# Nanobody mutations against a stress-response A/B barrel protein

The target is a stress-response A/B barrel domain-containing protein from Aspergillus, possibly just one domain of it.

Target sequence: MPVYHIALFKLKSDADPKSVRQWQDLAHAMVGKVPGLLELQAGPPVELTAPMAKGYDMGVVVLVDYVETLATFFTHPSHDEVHELYMQVCEQGSTIGYDIEF

Starting nanobody (VHH), numbered sequentially along the chain: QVQLQESGGGLVQPGGSLRLSCAASGSINSGHLMGWYRQVPGKERELVATIYRGRPIIFADSARGRFTISRGNAKNTVYLQMNNLKPEDTAVYYCWSLDLLGDYRPTWGQGTQVTVSS

Predicted complex (target, then binder):
């Protein structure tokens, strides 16, 4: 049963834009490296509907083949640098995770 | 905060068996996904097995049919039973955990060496 892993983030007020871009780029690059990772998209709210984002600045949507593949995703070596950048640019404690199995 | 301690590694002859243990301390609950990685020097880590709420999955193709992952009755211990060991199973084996009801931040153990010597 495939899963969408959906995460929403608030950026720190002093987040370095270059580090945010690196975060997005490295996250996208995980596709093809992580077994069972089918797709990943990361980006800021669309301008038209940004007021509906309730102050969240970045969304990540990950498609995996099984819920347990999220373990592969989070623990894979390619995720280590992604996680380090997340810690640098994102406010901790406000992140929302919402996973949908279909 | 979860801390993990591996044990049970060692030297074994081809065809032999080992049982690795991972003892968890701290806040472990049914929302924790747990598992084993292995790493051969100079290579990337390879996911071996996971267990979530008693549901095991073997990921490494070479381990399928030979390895079994299980969780102890108290839920604080995870085991990797390794049968019919082969020289290519030689690696440092790491236990890890992921709180699926939390922030998805993995925790790693220190590793235990498994050596299969012919």
């Amino acid at each position: 049963m495939p899963v969408y892993h959906i995460a929403l983030f608030k950026l720190k007020s002093d987040a370095d834009p270059k580090s945010v871009r690196q975060w997005q780029d490295l996250a996208h690059a995980m596709v093809g490296k992580v077994p069972g990772l089918l797709e990943l998209q990361a980006g800021p709210p669309v301008e038209l509907t940004a007021p509906m984002a309730k102050g969240y600045d970045m969304g990540v949507v990950v498609l995996v083949d099984y819920v347990e593949t999220l373990a592969t995703f989070f623990t894979h070596p390619s995720h280590d640098e992604v996680h380090e950048l997340y810690m640098q640019v994102c406010e901790q404690g406000s992140t929302i995770g919402y996973d949908i199995e279909f | 905060q979860v801390q993990l301690q591996e044990s049970g590694g060692g030297l074994v002859q081809p065809g032999g068996s080992l049982r690795l243990s991972c003892a968890a301390s701290g806040s472990i609950n049914s929302g924790h996904l747990m598992g084993w990685y292995r790493q051969v020097p100079g290579k990337e880590r390879e996911l071996v097995a996971t267990i979530y709420r008693g549901r095991p999955i073997i990921f490494a193709d070479s381990a399928r049919g030979r390895f079994t992952i299980s969780r102890g009755n108290a839920k604080n211990t995870v085991y990797l039973q390794m049968n019919n060991l082969k020289p290519e199973d030689t690696a440092v084996y790491y236990c890890w955990s992921l709180d699926l009801l939390g922030d998805y931040r993995p925790t790693w153990g220190q590793g235990t060496q498994v050596t299969v010597s012919s």

All structures and binding effects here are computed estimates, and none has been tested experimentally.

## Trial 1: Y52->T

Binder Y52 is in CDR2, with no assignable contacts because the starting design cannot be placed reliably on the target. The Y52->T variant is predicted to engage the target about as strongly as this baseline does. Its placement is just as uncertain, so the smaller side chain reveals little, and Y52 stays.

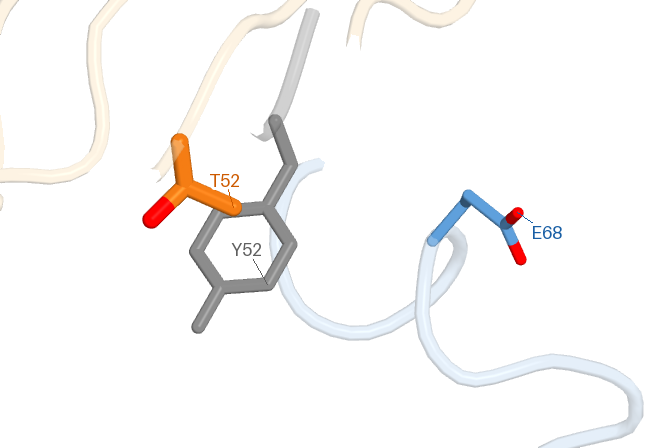
Y52->T near target E68, with the old side chain in gray, the new one in orange and target residues in blue. The close-ups each come from a single predicted structure, whose polar contacts are dashed; the description keeps to bonds found in a majority of the models.

## Trial 2: D99->N

Binder D99, in CDR3, likewise has no reliable placement. Set against the baseline, the D99->N variant shows superior predicted binding. N99 makes no persistent contact with the target, so direct interactions do not explain the gain. Removing a negative charge may help the loop settle. D99->N is carried forward.

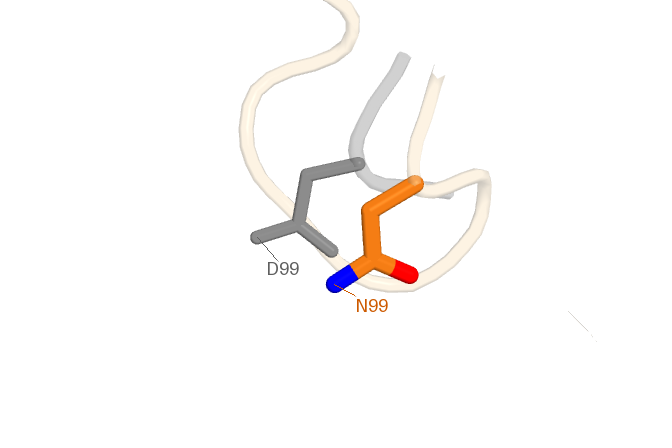
D99->N, with no target residue close enough to be drawn.

## Trial 3: L33->F

Binder L33, in CDR1, rests against the target's helical residues E68 and A71. The prediction is that L33->F strengthens binding. F33 keeps the same partners, and binder L100 now meets target F74. The broad ring probably covers the small A71 more fully and may help seat CDR3. L33->F joins the baseline.

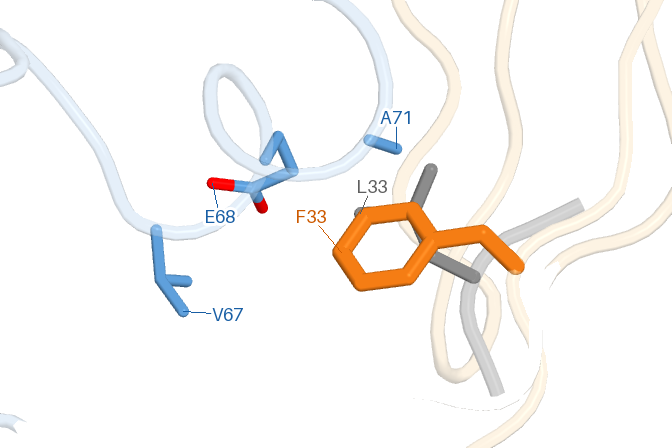
L33->F with target V67, E68 and A71.

## Trial 4: P56->G + Y104->G

Binder P56, in CDR2, has no lasting target contact, while Y104, in CDR3, lies against target H5 on a strand and F74 on a helix. With P56->G + Y104->G, predicted binding gets worse. G56 also stays clear of the target, and G104 only grazes F74. Lost aromatic packing is a plausible cause, though the mutations are not separated here. Neither is kept.

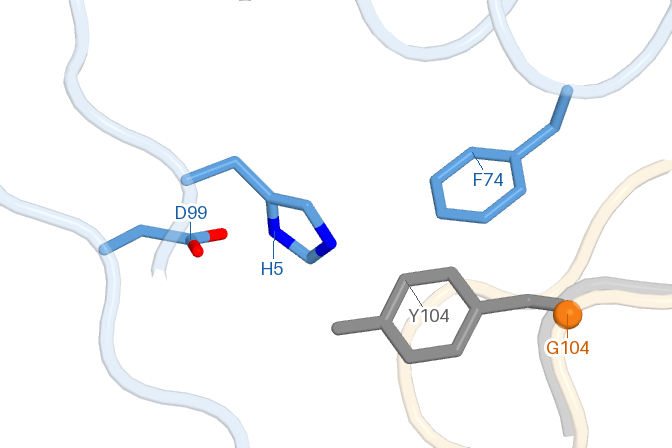
Y104->G with target H5, F74 and D99.

## Trial 5: I57->Q + Y104->F

Binder I57, in CDR2, leans on target E68, and Y104 contacts target H5 and F74. The binder receives I57->Q + Y104->F, and the computed outcome is a decline in binding. The polar Q57 hardly reaches E68, while F104, lacking the hydroxyl, holds F74 but loses H5. Either loss could contribute, and the baseline stands.

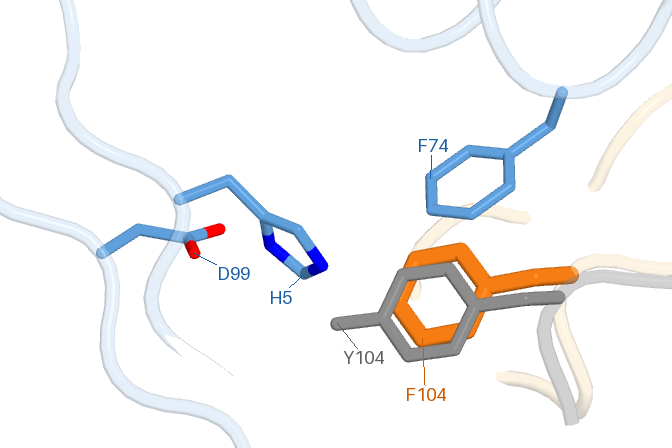
Y104->F with target H5, F74 and D99.

## Trial 6: P56->G + R105->V

Binder P56 makes no regular target contact, and R105, in CDR3, lies against helical target H83. The P56->G + R105->V variant is predicted to engage the target more strongly than the baseline does.

G56 remains out of contact, and V105 only brushes H83. Elsewhere, binder framework residues Y37 and F59 pick up target P77 and P35, respectively, while binder I57 leaves target E68. A more flexible CDR2 or a shorter, uncharged residue at 105 may let the nanobody sit differently. Neither mutation can be credited alone, and both are carried forward.

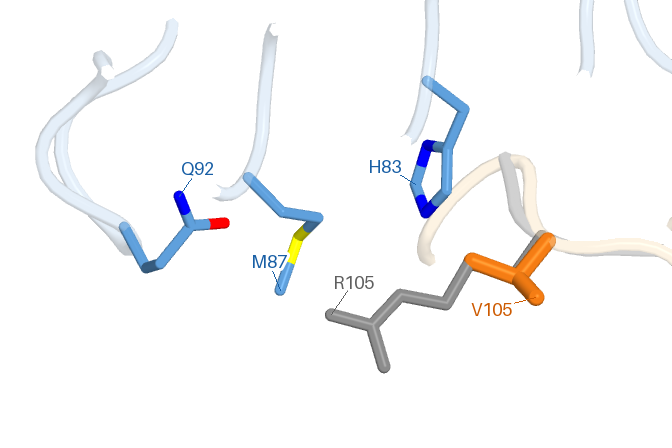
R105->V with target H83, M87 and Q92.

## Trial 7: Y104->G

In the updated baseline, binder Y104 rests on target F74. Compared with that baseline, the Y104->G variant has far inferior predicted binding. G104 scarcely touches F74, and the framework contacts of Y37 and F59 disappear. In this background the ring seems to support the wider binding arrangement, though glycine may also loosen CDR3. Y104 stays.

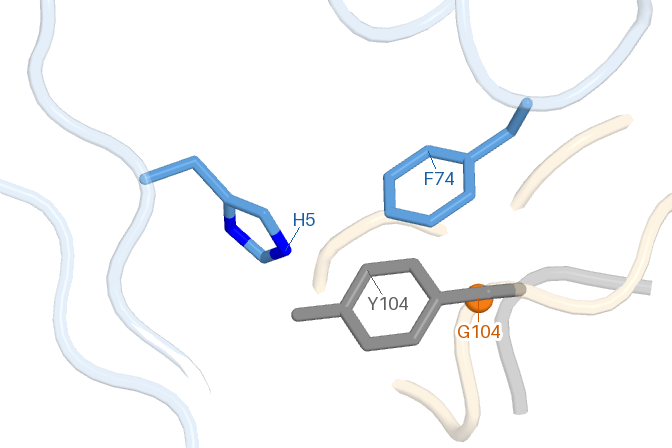
Y104->G with target H5 and F74.

## Trial 8: Y52->R + W96->L

Binder Y52 just grazes target E68, and W96, at the base of CDR3, covers target A71 and T75. The expectation is that Y52->R + W96->L weakens binding.

R52 only skims target V67 and E68, forming no salt bridge despite its positive charge. L96 keeps T75 but loses A71. Binder I57 returns to E68, while Y37 and F59 lose their contacts. Leucine may be too small to replace the indole, although R52 could share the blame. The pair is dropped.

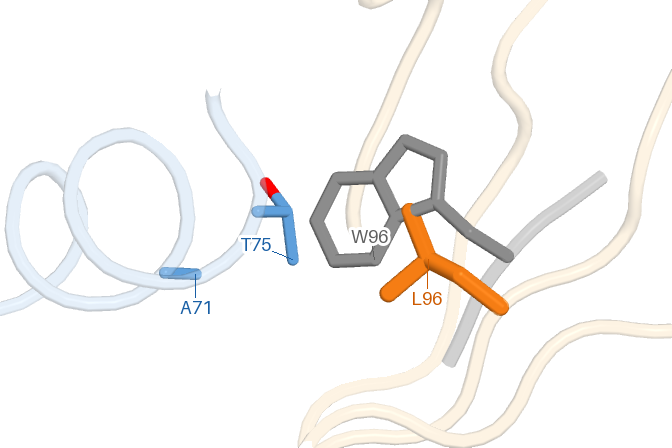
W96->L with target A71 and T75.

## Trial 9: W96->D + L100->E

Binder W96 sits on target A71 and T75, and L100, in CDR3, sits on target L70 and F74. When it comes to W96->D + L100->E, predicted binding gets much worse. The variant can no longer be placed reliably. Burying carboxylates against this largely nonpolar surface would cost them their hydration, which probably explains the result. Neither mutation is retained.

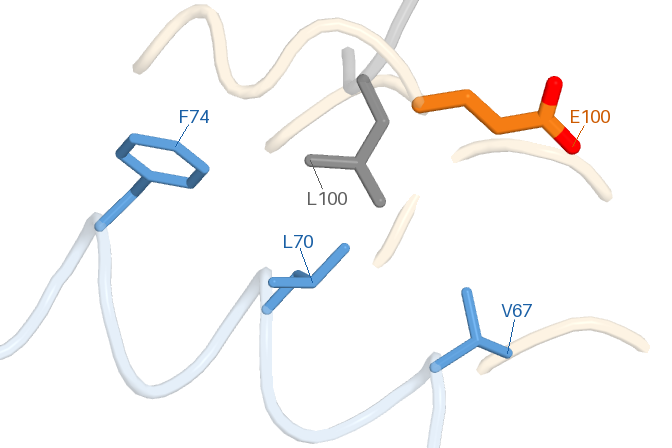
L100->E with target V67, L70 and F74, shown with the variant laid onto the earlier design's pose.

## Trial 10: L98->H + Y104->W

Binder L98, in CDR3, contacts target A71 and F74, and Y104 also contacts F74. The change is L98->H + Y104->W, and the modeled outcome is a steep decline in binding.

H98 keeps F74 but loses A71, while W104 spreads over target H5, A7, F74, T95 and G97. Binder F33 and Y52 gain target V67 and I57 gains E68, but the Y37 and F59 contacts vanish. A wider footprint is therefore no guarantee of a better fit. The polar histidine may suit its nonpolar site poorly, or the bulky tryptophan may shift the binder. The baseline is unchanged.

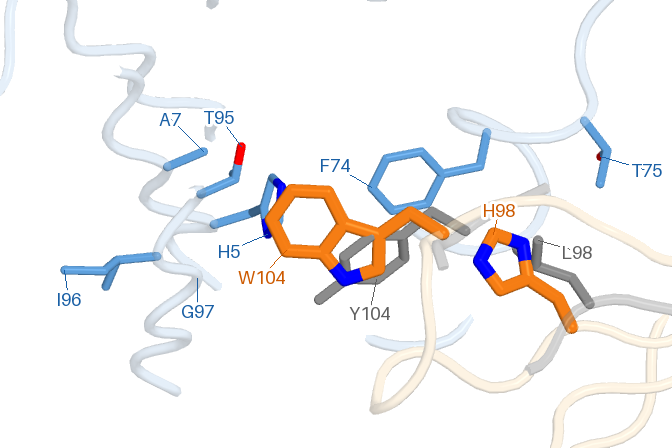
L98->H + Y104->W with target H5, A7, F74, T75, T95, I96 and G97.

## Trial 11: L98->M

Binder L98 lies against target A71 and F74. The L98->M variant is predicted to engage the target less strongly than the baseline does. M98 keeps both partners and binder Y104 gains a hydrogen bond to target D99, but binder L100 loses F74. Branched leucine probably organizes this hydrophobic cluster better than flexible methionine, so L98 stays.

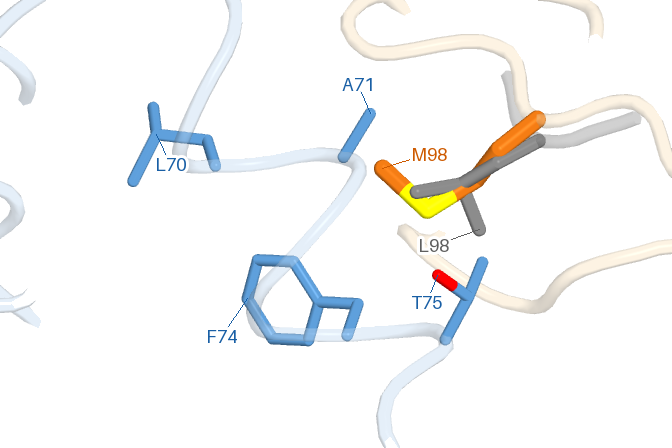
L98->M with target L70, A71, F74 and T75.

## Trial 12: L100->I + Y104->H

Binder L100 touches target L70 and F74, and Y104 shares F74. Measured against the baseline in the model, the L100->I + Y104->H variant has about the same predicted binding. Both new residues preserve those contacts, while binder I57 gains target E68 and F59 gains target T72. A branched aliphatic at 100 and a modest ring at 104 appear sufficient, at least together. With no clear gain, the pair is not adopted.

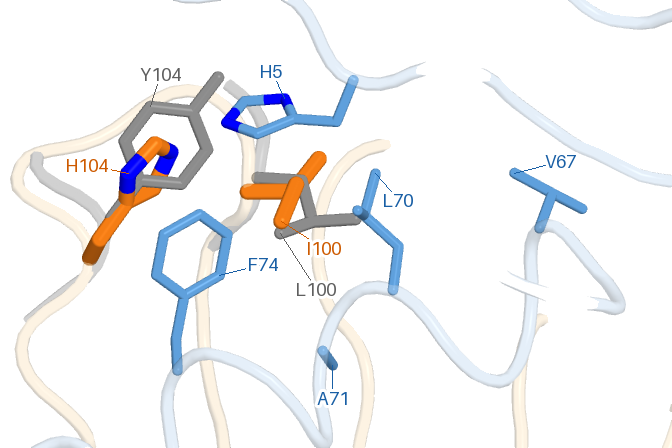
L100->I + Y104->H with target H5, V67, L70, A71 and F74.

## Trial 13: L100->F

Binder L100 again starts against target L70 and F74. The prediction is that L100->F weakens binding. F100 keeps both and adds target A71, and binder I57 meets target E68, but Y37 and F59 lose their contacts. The ring may be too bulky here, displacing the framework from the target. L100 stays.

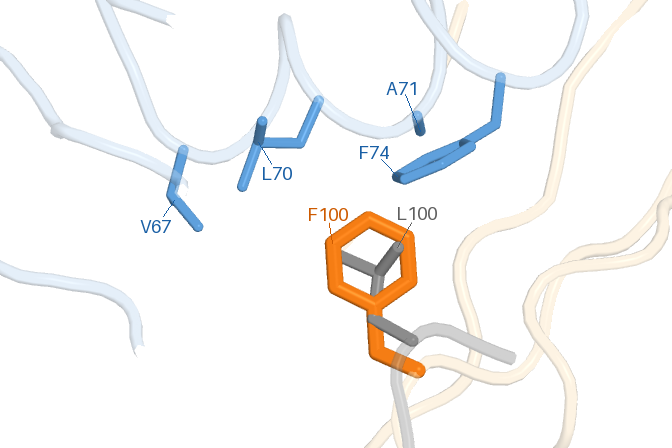
L100->F with target V67, L70, A71 and F74.

## Trial 14: F33->L

Binder F33 covers target E68 and A71, and this mutation restores the starting residue. With F33->L, predicted binding gets far worse. L33 touches the same residues, yet binder L100 loses target F74, and the Y37 and F59 contacts go too. Together with trial 3, this suggests that the ring helps position other parts of the interface. F33 is retained.

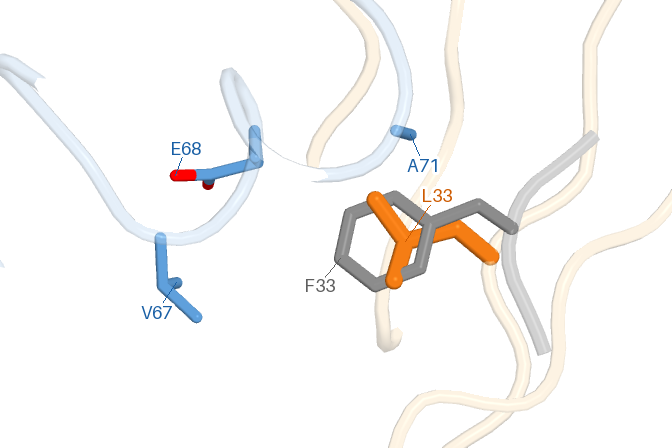
F33->L with target V67, E68 and A71.

## Trial 15: P106->T

Binder P106, late in CDR3, sits against target T75. The binder receives P106->T, and the computed outcome is a large decline in binding. T106 makes only glancing contact with target F74 and T75, and Y37 and F59 lose their partners. Proline likely supplies both a compact nonpolar surface and a backbone restraint that shapes the loop. P106 stays.

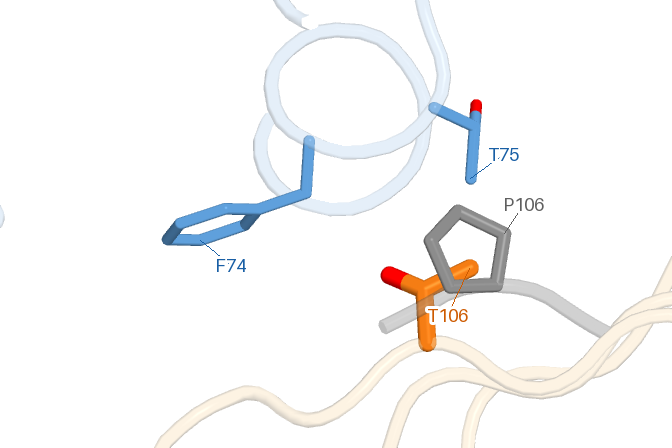
P106->T with target F74 and T75.

## Trial 16: W96->Q

Binder W96 spans target A71 and T75. The W96->Q variant is predicted to engage the target far less strongly than the baseline does. No reliable binding arrangement remains, so a neutral polar substitution here is enough to unsettle the modeled complex. Along with the leucine and aspartate variants, this points to a need for a large hydrophobic side chain. W96 is kept.

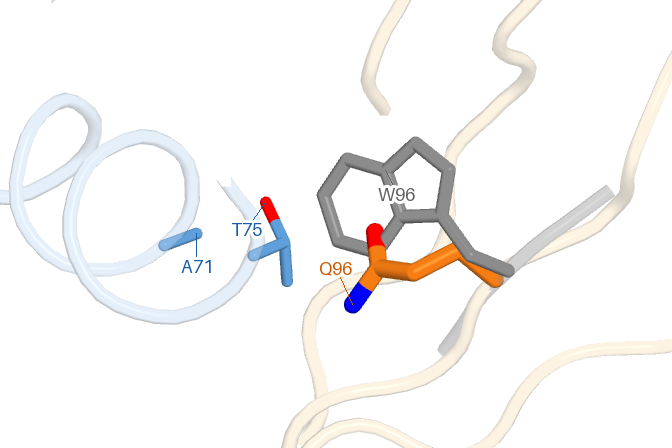
W96->Q with target A71 and T75.

## Trial 17: Y52->H + I57->T

In CDR2, binder Y52 lightly touches target E68, and I57 has no consistent contact. Set against the baseline, the Y52->H + I57->T variant shows superior predicted binding. Neither new residue holds a lasting contact, and binder F59 loses target P35, so the contacts do not account for the gain. Smaller, more polar residues may simply suit this edge of the interface. Both mutations enter the baseline.

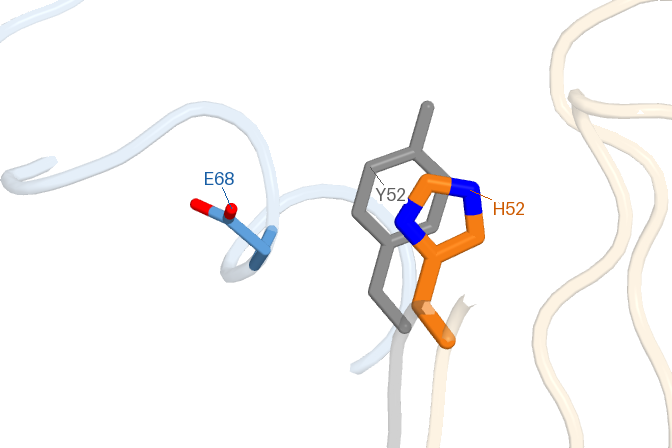
Y52->H with target E68.

## Trial 18: S30->D + Y104->G

Binder S30, in CDR1, has no regular target contact, and Y104 now rests on target H5 and F74. The expectation is that S30->D + Y104->G leaves binding about unchanged.

D30 stays clear of the target, and G104 only grazes F74. The contacts do not explain why losing the ring is tolerated here when it was so costly in trial 7. D30 may compensate, or the altered CDR2 may reduce reliance on Y104. The pair is not adopted.

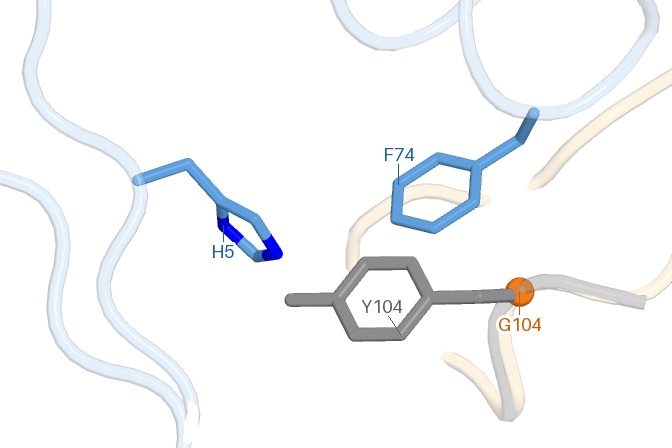
Y104->G with target H5 and F74.

## The resulting design

The best design is the baseline from trial 17, carrying L33->F + Y52->H + P56->G + I57->T + D99->N + R105->V. Its predicted binding is far better than that of the start, and its interface is modeled with confidence.

Final sequence: QVQLQESGGGLVQPGGSLRLSCAASGSINSGHFMGWYRQVPGKERELVATIHRGRGTIFADSARGRFTISRGNAKNTVYLQMNNLKPEDTAVYYCWSLNLLGDYVPTWGQGTQVTVSS

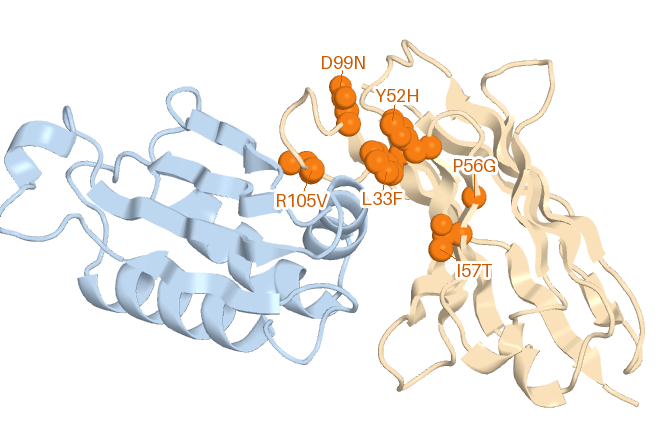
The whole final complex, with the target in pale blue, the binder in pale orange and side chains that differ from the start as orange spheres.

## What this target wants from a binder

The predictions favor closely fitted, mostly nonpolar coverage of the target's helical surface around L70, A71, F74 and T75. On the binder, that means an aromatic F33 over E68 and A71, a large W96 over A71 and T75, a branched L98 against A71 and F74, and a rigid P106 against T75. Position 100, beside target L70, suits leucine and may accept isoleucine. Y104, against target H5 and F74, is the safest choice at its position, though its importance depends on the other mutations present.

The binder's framework completes the modeled interface, although these positions were not mutated. Y37 hydrogen-bonds to target T75 and to the backbone of T75 and H76. R45 forms a salt bridge with target D80, hydrogen-bonds to the T75 backbone and rests on P77. Binder E44 also meets target P77, L47 meets T72, and W108 meets T75.

Away from direct contact, the predictions favor asparagine over aspartate at binder position 99, along with the pairs G56 with V105 and H52 with T57. They disfavor polar or charged residues at 96, leucine at 33, methionine at 98, phenylalanine at 100 and threonine at 106. Added contacts alone are a poor guide, since several variants that gain them while losing others are predicted to bind less well.